Side-chain changes in a nanobody modelled against a clan AA aspartic protease

The target was a clan AA aspartic protease from Chloroflexota, possibly a single domain of the full protein. The site comprised strand residues, chiefly I11, E16, S65 to R69 and Q73 to L76, with nearby loop residues including G12, P13, E14 and E72. All structures and outcomes below were computed with a structural model and, although plausible, have not been checked by experiment.

Target sequence: MGRTEVNATIIGPEVERDFTFLVDTGAVFVGLPAEAIEDLGLVPIPDGSRRFVTANGVVERDTYSAYGRLEEQGFLATVITSPIPLIGYELLENMRFRVNPVTQSLERVGDEEMWPPYQL

Starting nanobody sequence: QVQLQESGGGSVQAGGSLKLSCAASGRSLIGYAIGWFRQAPGQDREFVATIGPYGRTNYADSVKGRFTISRDNAKNTGYLQMNSLKPEDTAVYYCAALPSPDRTSVSDVDYWGQGTQVTVSS

Numbering is sequential along each chain and follows no antibody scheme. In the starting complex, binder CDR1 lay against target Y67, R69 and E72 to F75. CDR2 covered I11 to P13 and Y67, with binder R56 forming a salt bridge to target E14, and CDR3 reached R69 and E72. Each trial altered the best design so far, called the reference, and was compared with it. Changes always refer to binder residues.

Trial 1. The G26->E/I30->L variant, altered in CDR1, was predicted to have enhanced affinity. Position 26 made no steady contact as either residue. L30 lay against target Y67, G74 and F75, as I30 had, and binder S28 gained contact with G74. Leucine may have let the loop settle better on this largely aromatic patch, but the two changes were not separated. This variant became the reference.

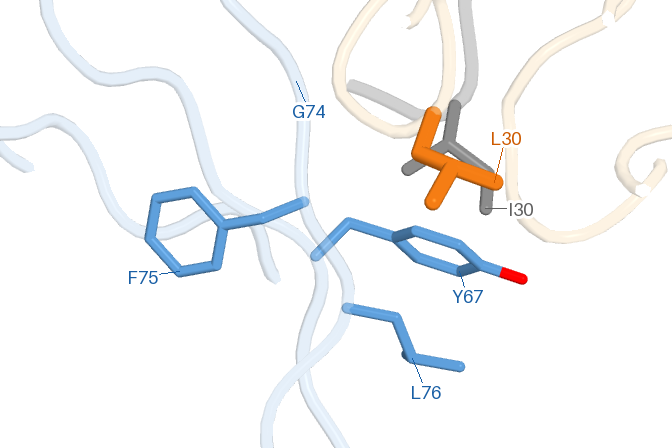
I30->L beside target Y67, G74, F75 and L76, with the old side chain gray, the new one orange and target residues blue. The close-ups each come from a single predicted structure, whose polar contacts are dashed; some don't hold up in repeat predictions, and the text doesn't count them.

Trial 2. With Y54->M in CDR2, the binder was predicted to lose much of its affinity. Y54 had hydrogen-bonded to the backbone of target I11 and rested against I11, G12, P13 and Y67. The variant could not be placed reliably on the target. Methionine is hydrophobic but has neither a flat ring nor a hydroxyl, so one or both probably mattered here.

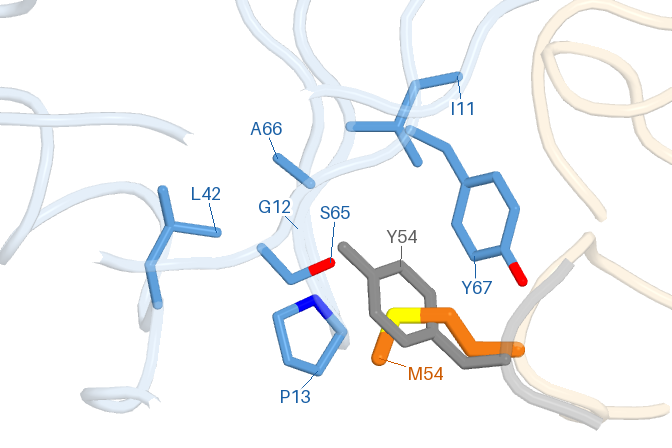
Y54->M with target I11, G12, P13 and Y67.

Trial 3. Under S28->A/P53->F, modelled recognition of the target deteriorated sharply. S28 in CDR1 had bonded to target G74 through both backbone and side chain, while P53 in CDR2 had lain against Y67. No dependable binding mode emerged. Alanine lacks the serine hydroxyl, and phenylalanine replaces a compact, rigid residue with a bulky one; either could have been responsible.

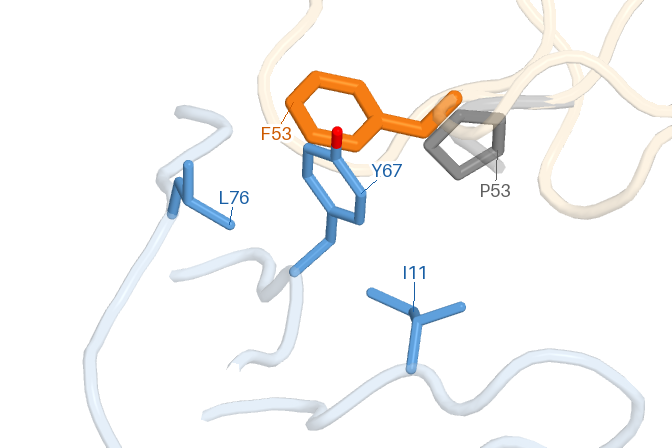
P53->F near target I11, Y67 and L76, with the variant laid onto the earlier design's pose.

Trial 4. With Y32->N/Y54->S, predicted binding fell steeply. Y32 in CDR1 had rested on target R69 and E72, and Y54 on the patch around I11. The model found no convincing complex. Both replacements are small and polar, and probably could not cover the surfaces the rings had covered, although their separate costs were unknown.

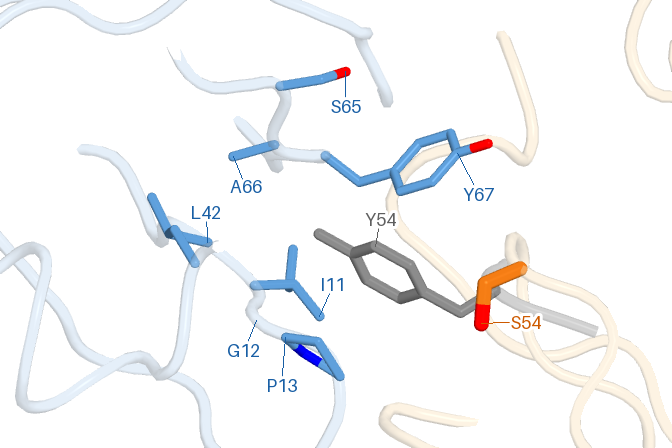
Y54->S near target I11, G12, P13 and Y67, with the variant laid onto the earlier design's pose.

Trial 5. Relative to the reference, L30->F/G31->Y greatly weakened the predicted association. L30 had occupied the target's Y67/F75 patch, and the backbone of G31 had hydrogen-bonded to R69. The variant's position on the target was uncertain. Two adjacent rings, one where there had been no side chain, may have crowded CDR1 away from the strands.

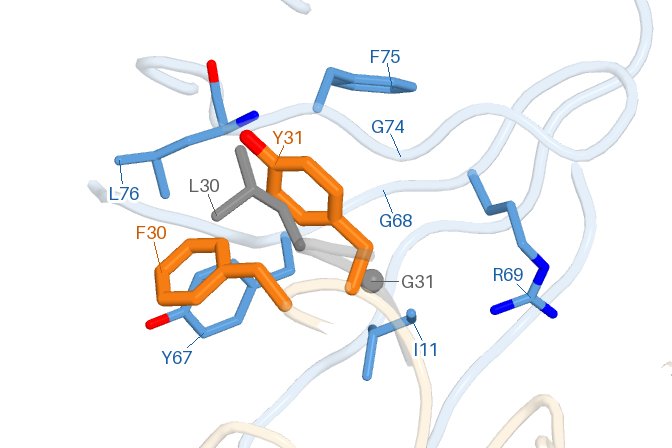
L30->F/G31->Y with target Y67, G68, R69, G74 and F75.

Trial 6. For D110->K/Y111->F in CDR3, the prediction was tighter binding. Position 110 had no steady contact before or after. F111 still lay against target E72 but lost the hydrogen bond Y111 had made to it, so the contacts did not explain the gain. The added positive charge may have suited the acidic residues around the site, though neither change was tried alone. Both were carried into the new reference.

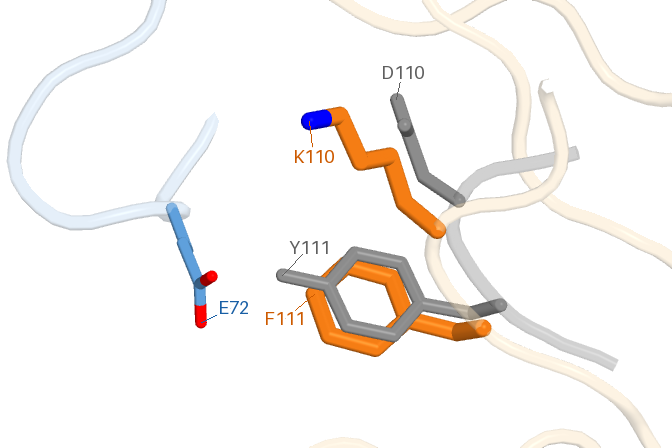
D110->K/Y111->F with target E72.

Trial 7. The L30->I/Y32->K variant was computed to have reduced affinity. I30 contacted target Y67, F75 and G74. Whereas Y32 had covered R69 and E72 and bonded to the E72 backbone, K32 only grazed E72. Binder Y54 gained a bond to the Y67 backbone, but the backbone bonds from binder S28 to G74 and G31 to R69 disappeared. Losing the ring may have loosened CDR1, although the return to isoleucine could also have contributed.

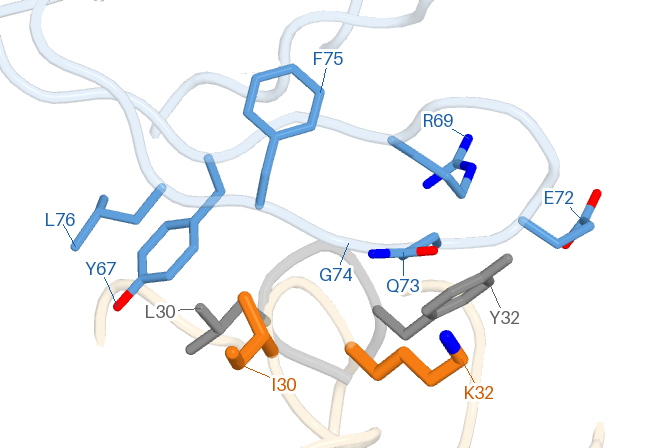
L30->I/Y32->K with target Y67, R69, E72, G74 and F75.

Trial 8. With Y32->D/S100->G, the binder was expected to lose affinity. D32 kept only a marginal contact with target R69, and G100 in CDR3 gave up the serine's faint contact with E16. Binder F111 left E72, while binder R27 gained a bond to its backbone and binder E26 came near the like-charged target D111. Aspartate formed no salt bridge with R69, suggesting that charge was a poor substitute for the ring, but glycine's added flexibility may also have hurt.

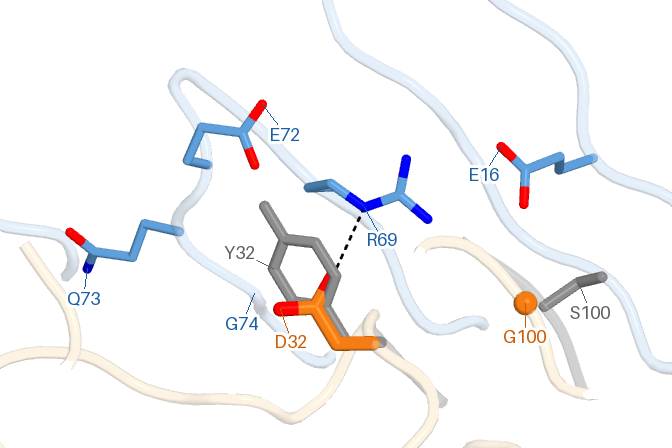
Y32->D/S100->G with target E16, R69 and E72.

Trial 9. When R27->K/G31->Y was introduced into CDR1, predicted recognition deteriorated severely. R27 had lain against target Q73, close to the like-charged R108, and G31 had bonded to R69. No reliable complex was obtained. Lysine preserved the charge, so the tyrosine at 31, shared with trial 5, was the likelier cause, though it was not isolated.

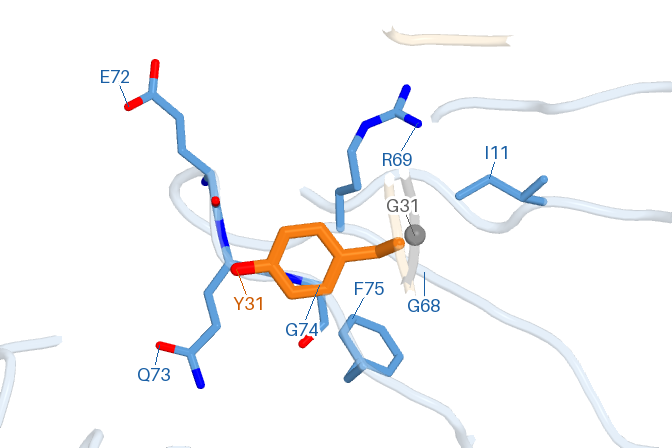
G31->Y near target G68, R69, G74 and F75, with the variant laid onto the earlier design's pose.

Trial 10. With S28->T/Y54->R, modelled binding dropped a long way. S28 had held the target's G74 backbone and Y54 the I11 to P13 segment, and the variant had no well-defined placement. Threonine keeps a hydroxyl but adds a branch beside the backbone. Arginine can donate hydrogen bonds but probably suited the largely nonpolar patch poorly, in line with the earlier replacements of Y54.

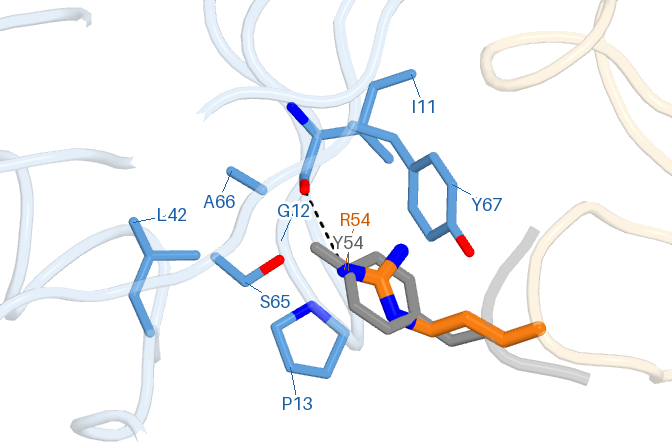
Y54->R with target I11, G12, P13 and Y67.

Trial 11. Compared with the reference, Y32->E/F111->I substantially weakened the computed association. Both original rings had contacted target E72, and Y32 had also rested on R69. The model could not settle on a bound arrangement. Removing both rings may have left E72 uncovered, and a glutamate at 32 could additionally have repelled it.

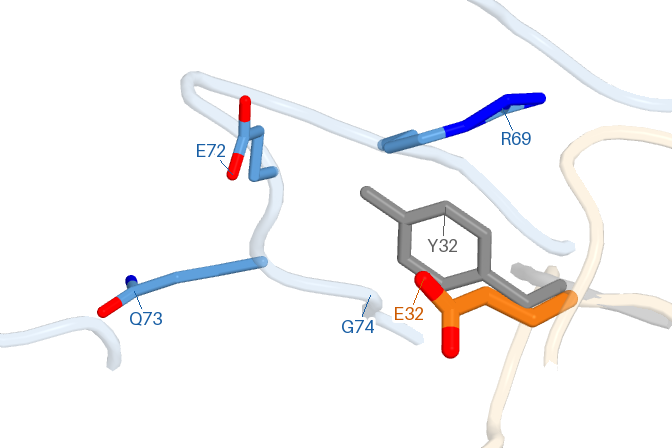
Y32->E with target R69, E72, Q73 and G74.

Trial 12. In the case of R27->L, the binder was predicted to hold the target more tightly. The arginine had lain against target Q73 but near R108. Leucine only brushed E72 and Q73, while the backbones of binder E26 and S28 gained hydrogen bonds to Q73. Relief of charge repulsion and a better-seated CDR1 backbone were the likely benefits. This variant became the reference.

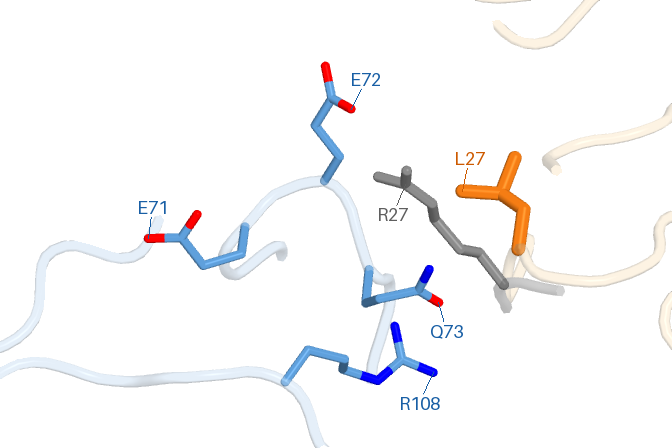
R27->L with target E71, E72, Q73 and R108.

Trial 13. The single change L30->F was affinity-reducing in the model. F30 kept leucine's contacts with target Y67 and F75 and also reached L76, so lost contacts did not explain the result. The larger ring may have fitted less comfortably. Because a bound pose survived here, Y31 probably contributed to the more severe loss in trial 5.

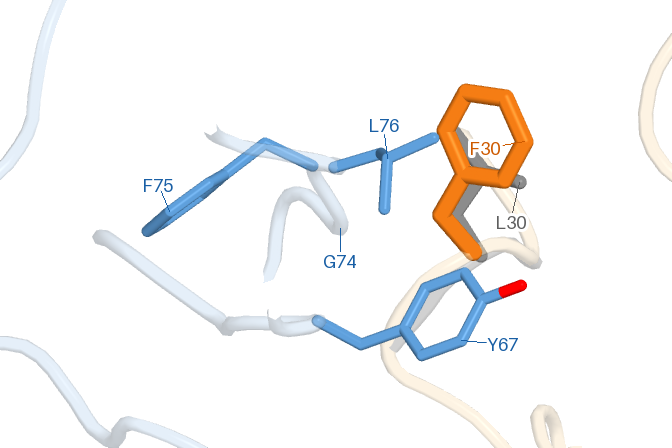
L30->F with target Y67, G74, F75 and L76.

Trial 14. The S28->R/G31->S variant was predicted to lose affinity heavily. R28 still touched target G74 and kept its backbone bond to Q73, but lost the serine's hydrogen bonds to G74. S31 retained the backbone bond to R69, added a bond to the G68 backbone and touched G74. These additions evidently did not compensate, which suggested that pairing with G74 was important, although S31 may itself have displaced the loop.

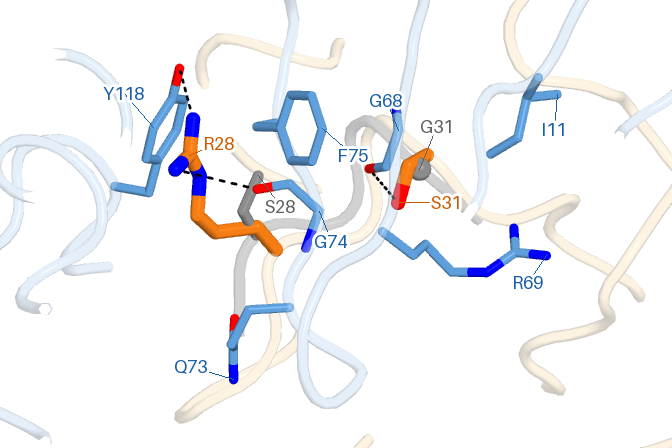
S28->R/G31->S with target G68, R69, Q73 and G74.

Trial 15. On making Y32->A/P53->A, predicted recognition declined markedly. Y32 had covered target R69 and E72, and P53 had both contacted Y67 and hydrogen-bonded to it through the backbone. No trustworthy pose remained. The alanines removed an aromatic surface and a constraint on CDR2 at once, so the loss could not be assigned to either.

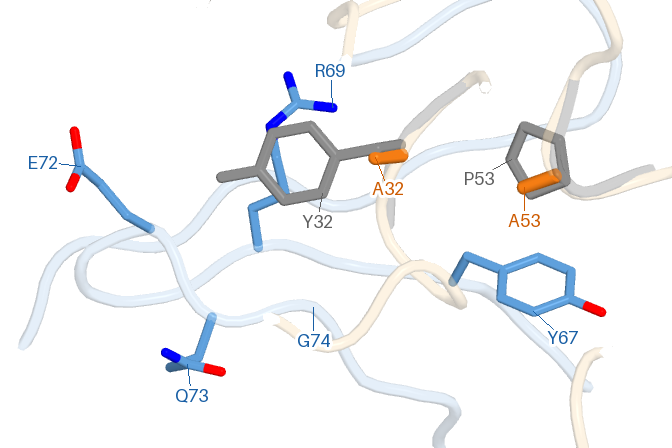
Y32->A/P53->A near target Y67, R69 and E72, with the variant laid onto the earlier design's pose.

Trial 16. With L30->H/G31->L, expected binding went down sharply. The original residues had engaged target Y67, F75 and R69, whereas the variant could not be positioned with confidence. Histidine brought polarity to a hydrophobic patch, and leucine added bulk where the CDR1 backbone approached the target. Either could have disrupted the fit.

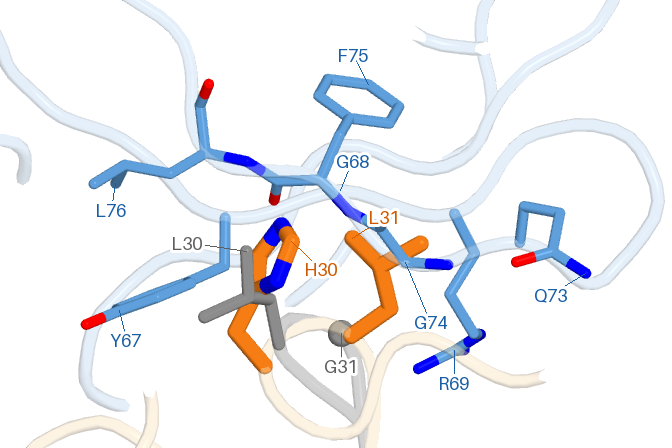
L30->H/G31->L near target Y67, R69, G74 and F75, with the variant laid onto the earlier design's pose.

Trial 17. Against the reference, P53->F/P99->W greatly weakened the modelled association. The backbone of P53 had bonded to target Y67, and that of P99 in CDR3 to R69. The bound arrangement was again unresolved. Large aromatics can in principle keep such backbone bonds, so crowding or the loss of proline's rigidity was a plausible cause, with neither position singled out.

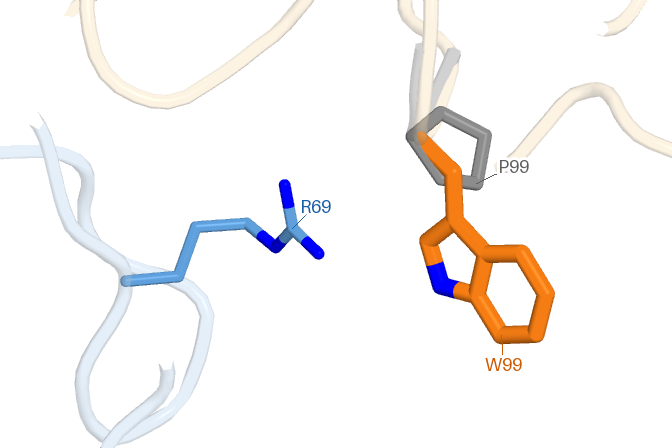
P99->W near target R69, with the variant laid onto the earlier design's pose.

The best design overall came from trial 12 and carried G26->E/R27->L/I30->L/D110->K/Y111->F. Its predicted binding was far better than that of the starting nanobody, and its interface was modelled with moderate confidence.

Final nanobody sequence: QVQLQESGGGSVQAGGSLKLSCAASELSLLGYAIGWFRQAPGQDREFVATIGPYGRTNYADSVKGRFTISRDNAKNTGYLQMNSLKPEDTAVYYCAALPSPDRTSVSDVKFWGQGTQVTVSS

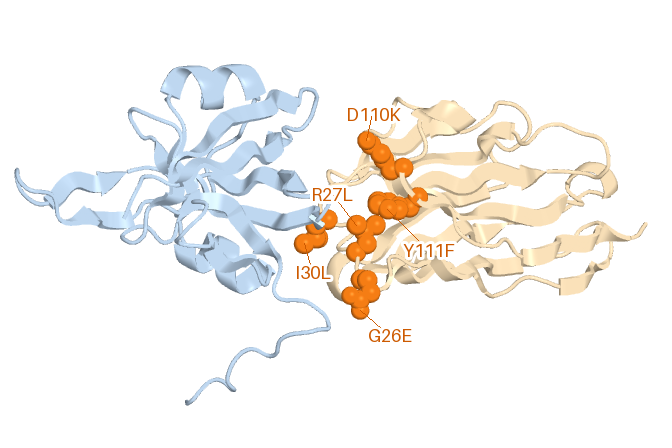
The final complex, with the target pale blue, the binder pale orange and side chains that differ from the start as orange spheres.

For this target, the predictions favored a CDR1 backbone lying close along the strands, with binder positions 26 and 28 bonded to target Q73, 28 to G74 and 31 to R69. Serine at 28 and glycine at 31 appeared to suit that close approach. Leucine was preferred to arginine at 27, near target R108, and to phenylalanine at 30, against Y67 and F75. Two binder tyrosines appeared to anchor the interface: Y54 on target I11 to P13 and Y67, and Y32 across R69 and E72. Binder P53 and P99 supplied backbone bonds to Y67 and R69, while R56, which was never varied, paired with E14.

The predictions argued against replacing either tyrosine with a non-aromatic residue, adding a side chain at 31, altering S28 or the two prolines, and placing positive charge near target R108. Only positions 27, 30 and 54 were changed alone, so the other preferences rested on paired changes and were less certain.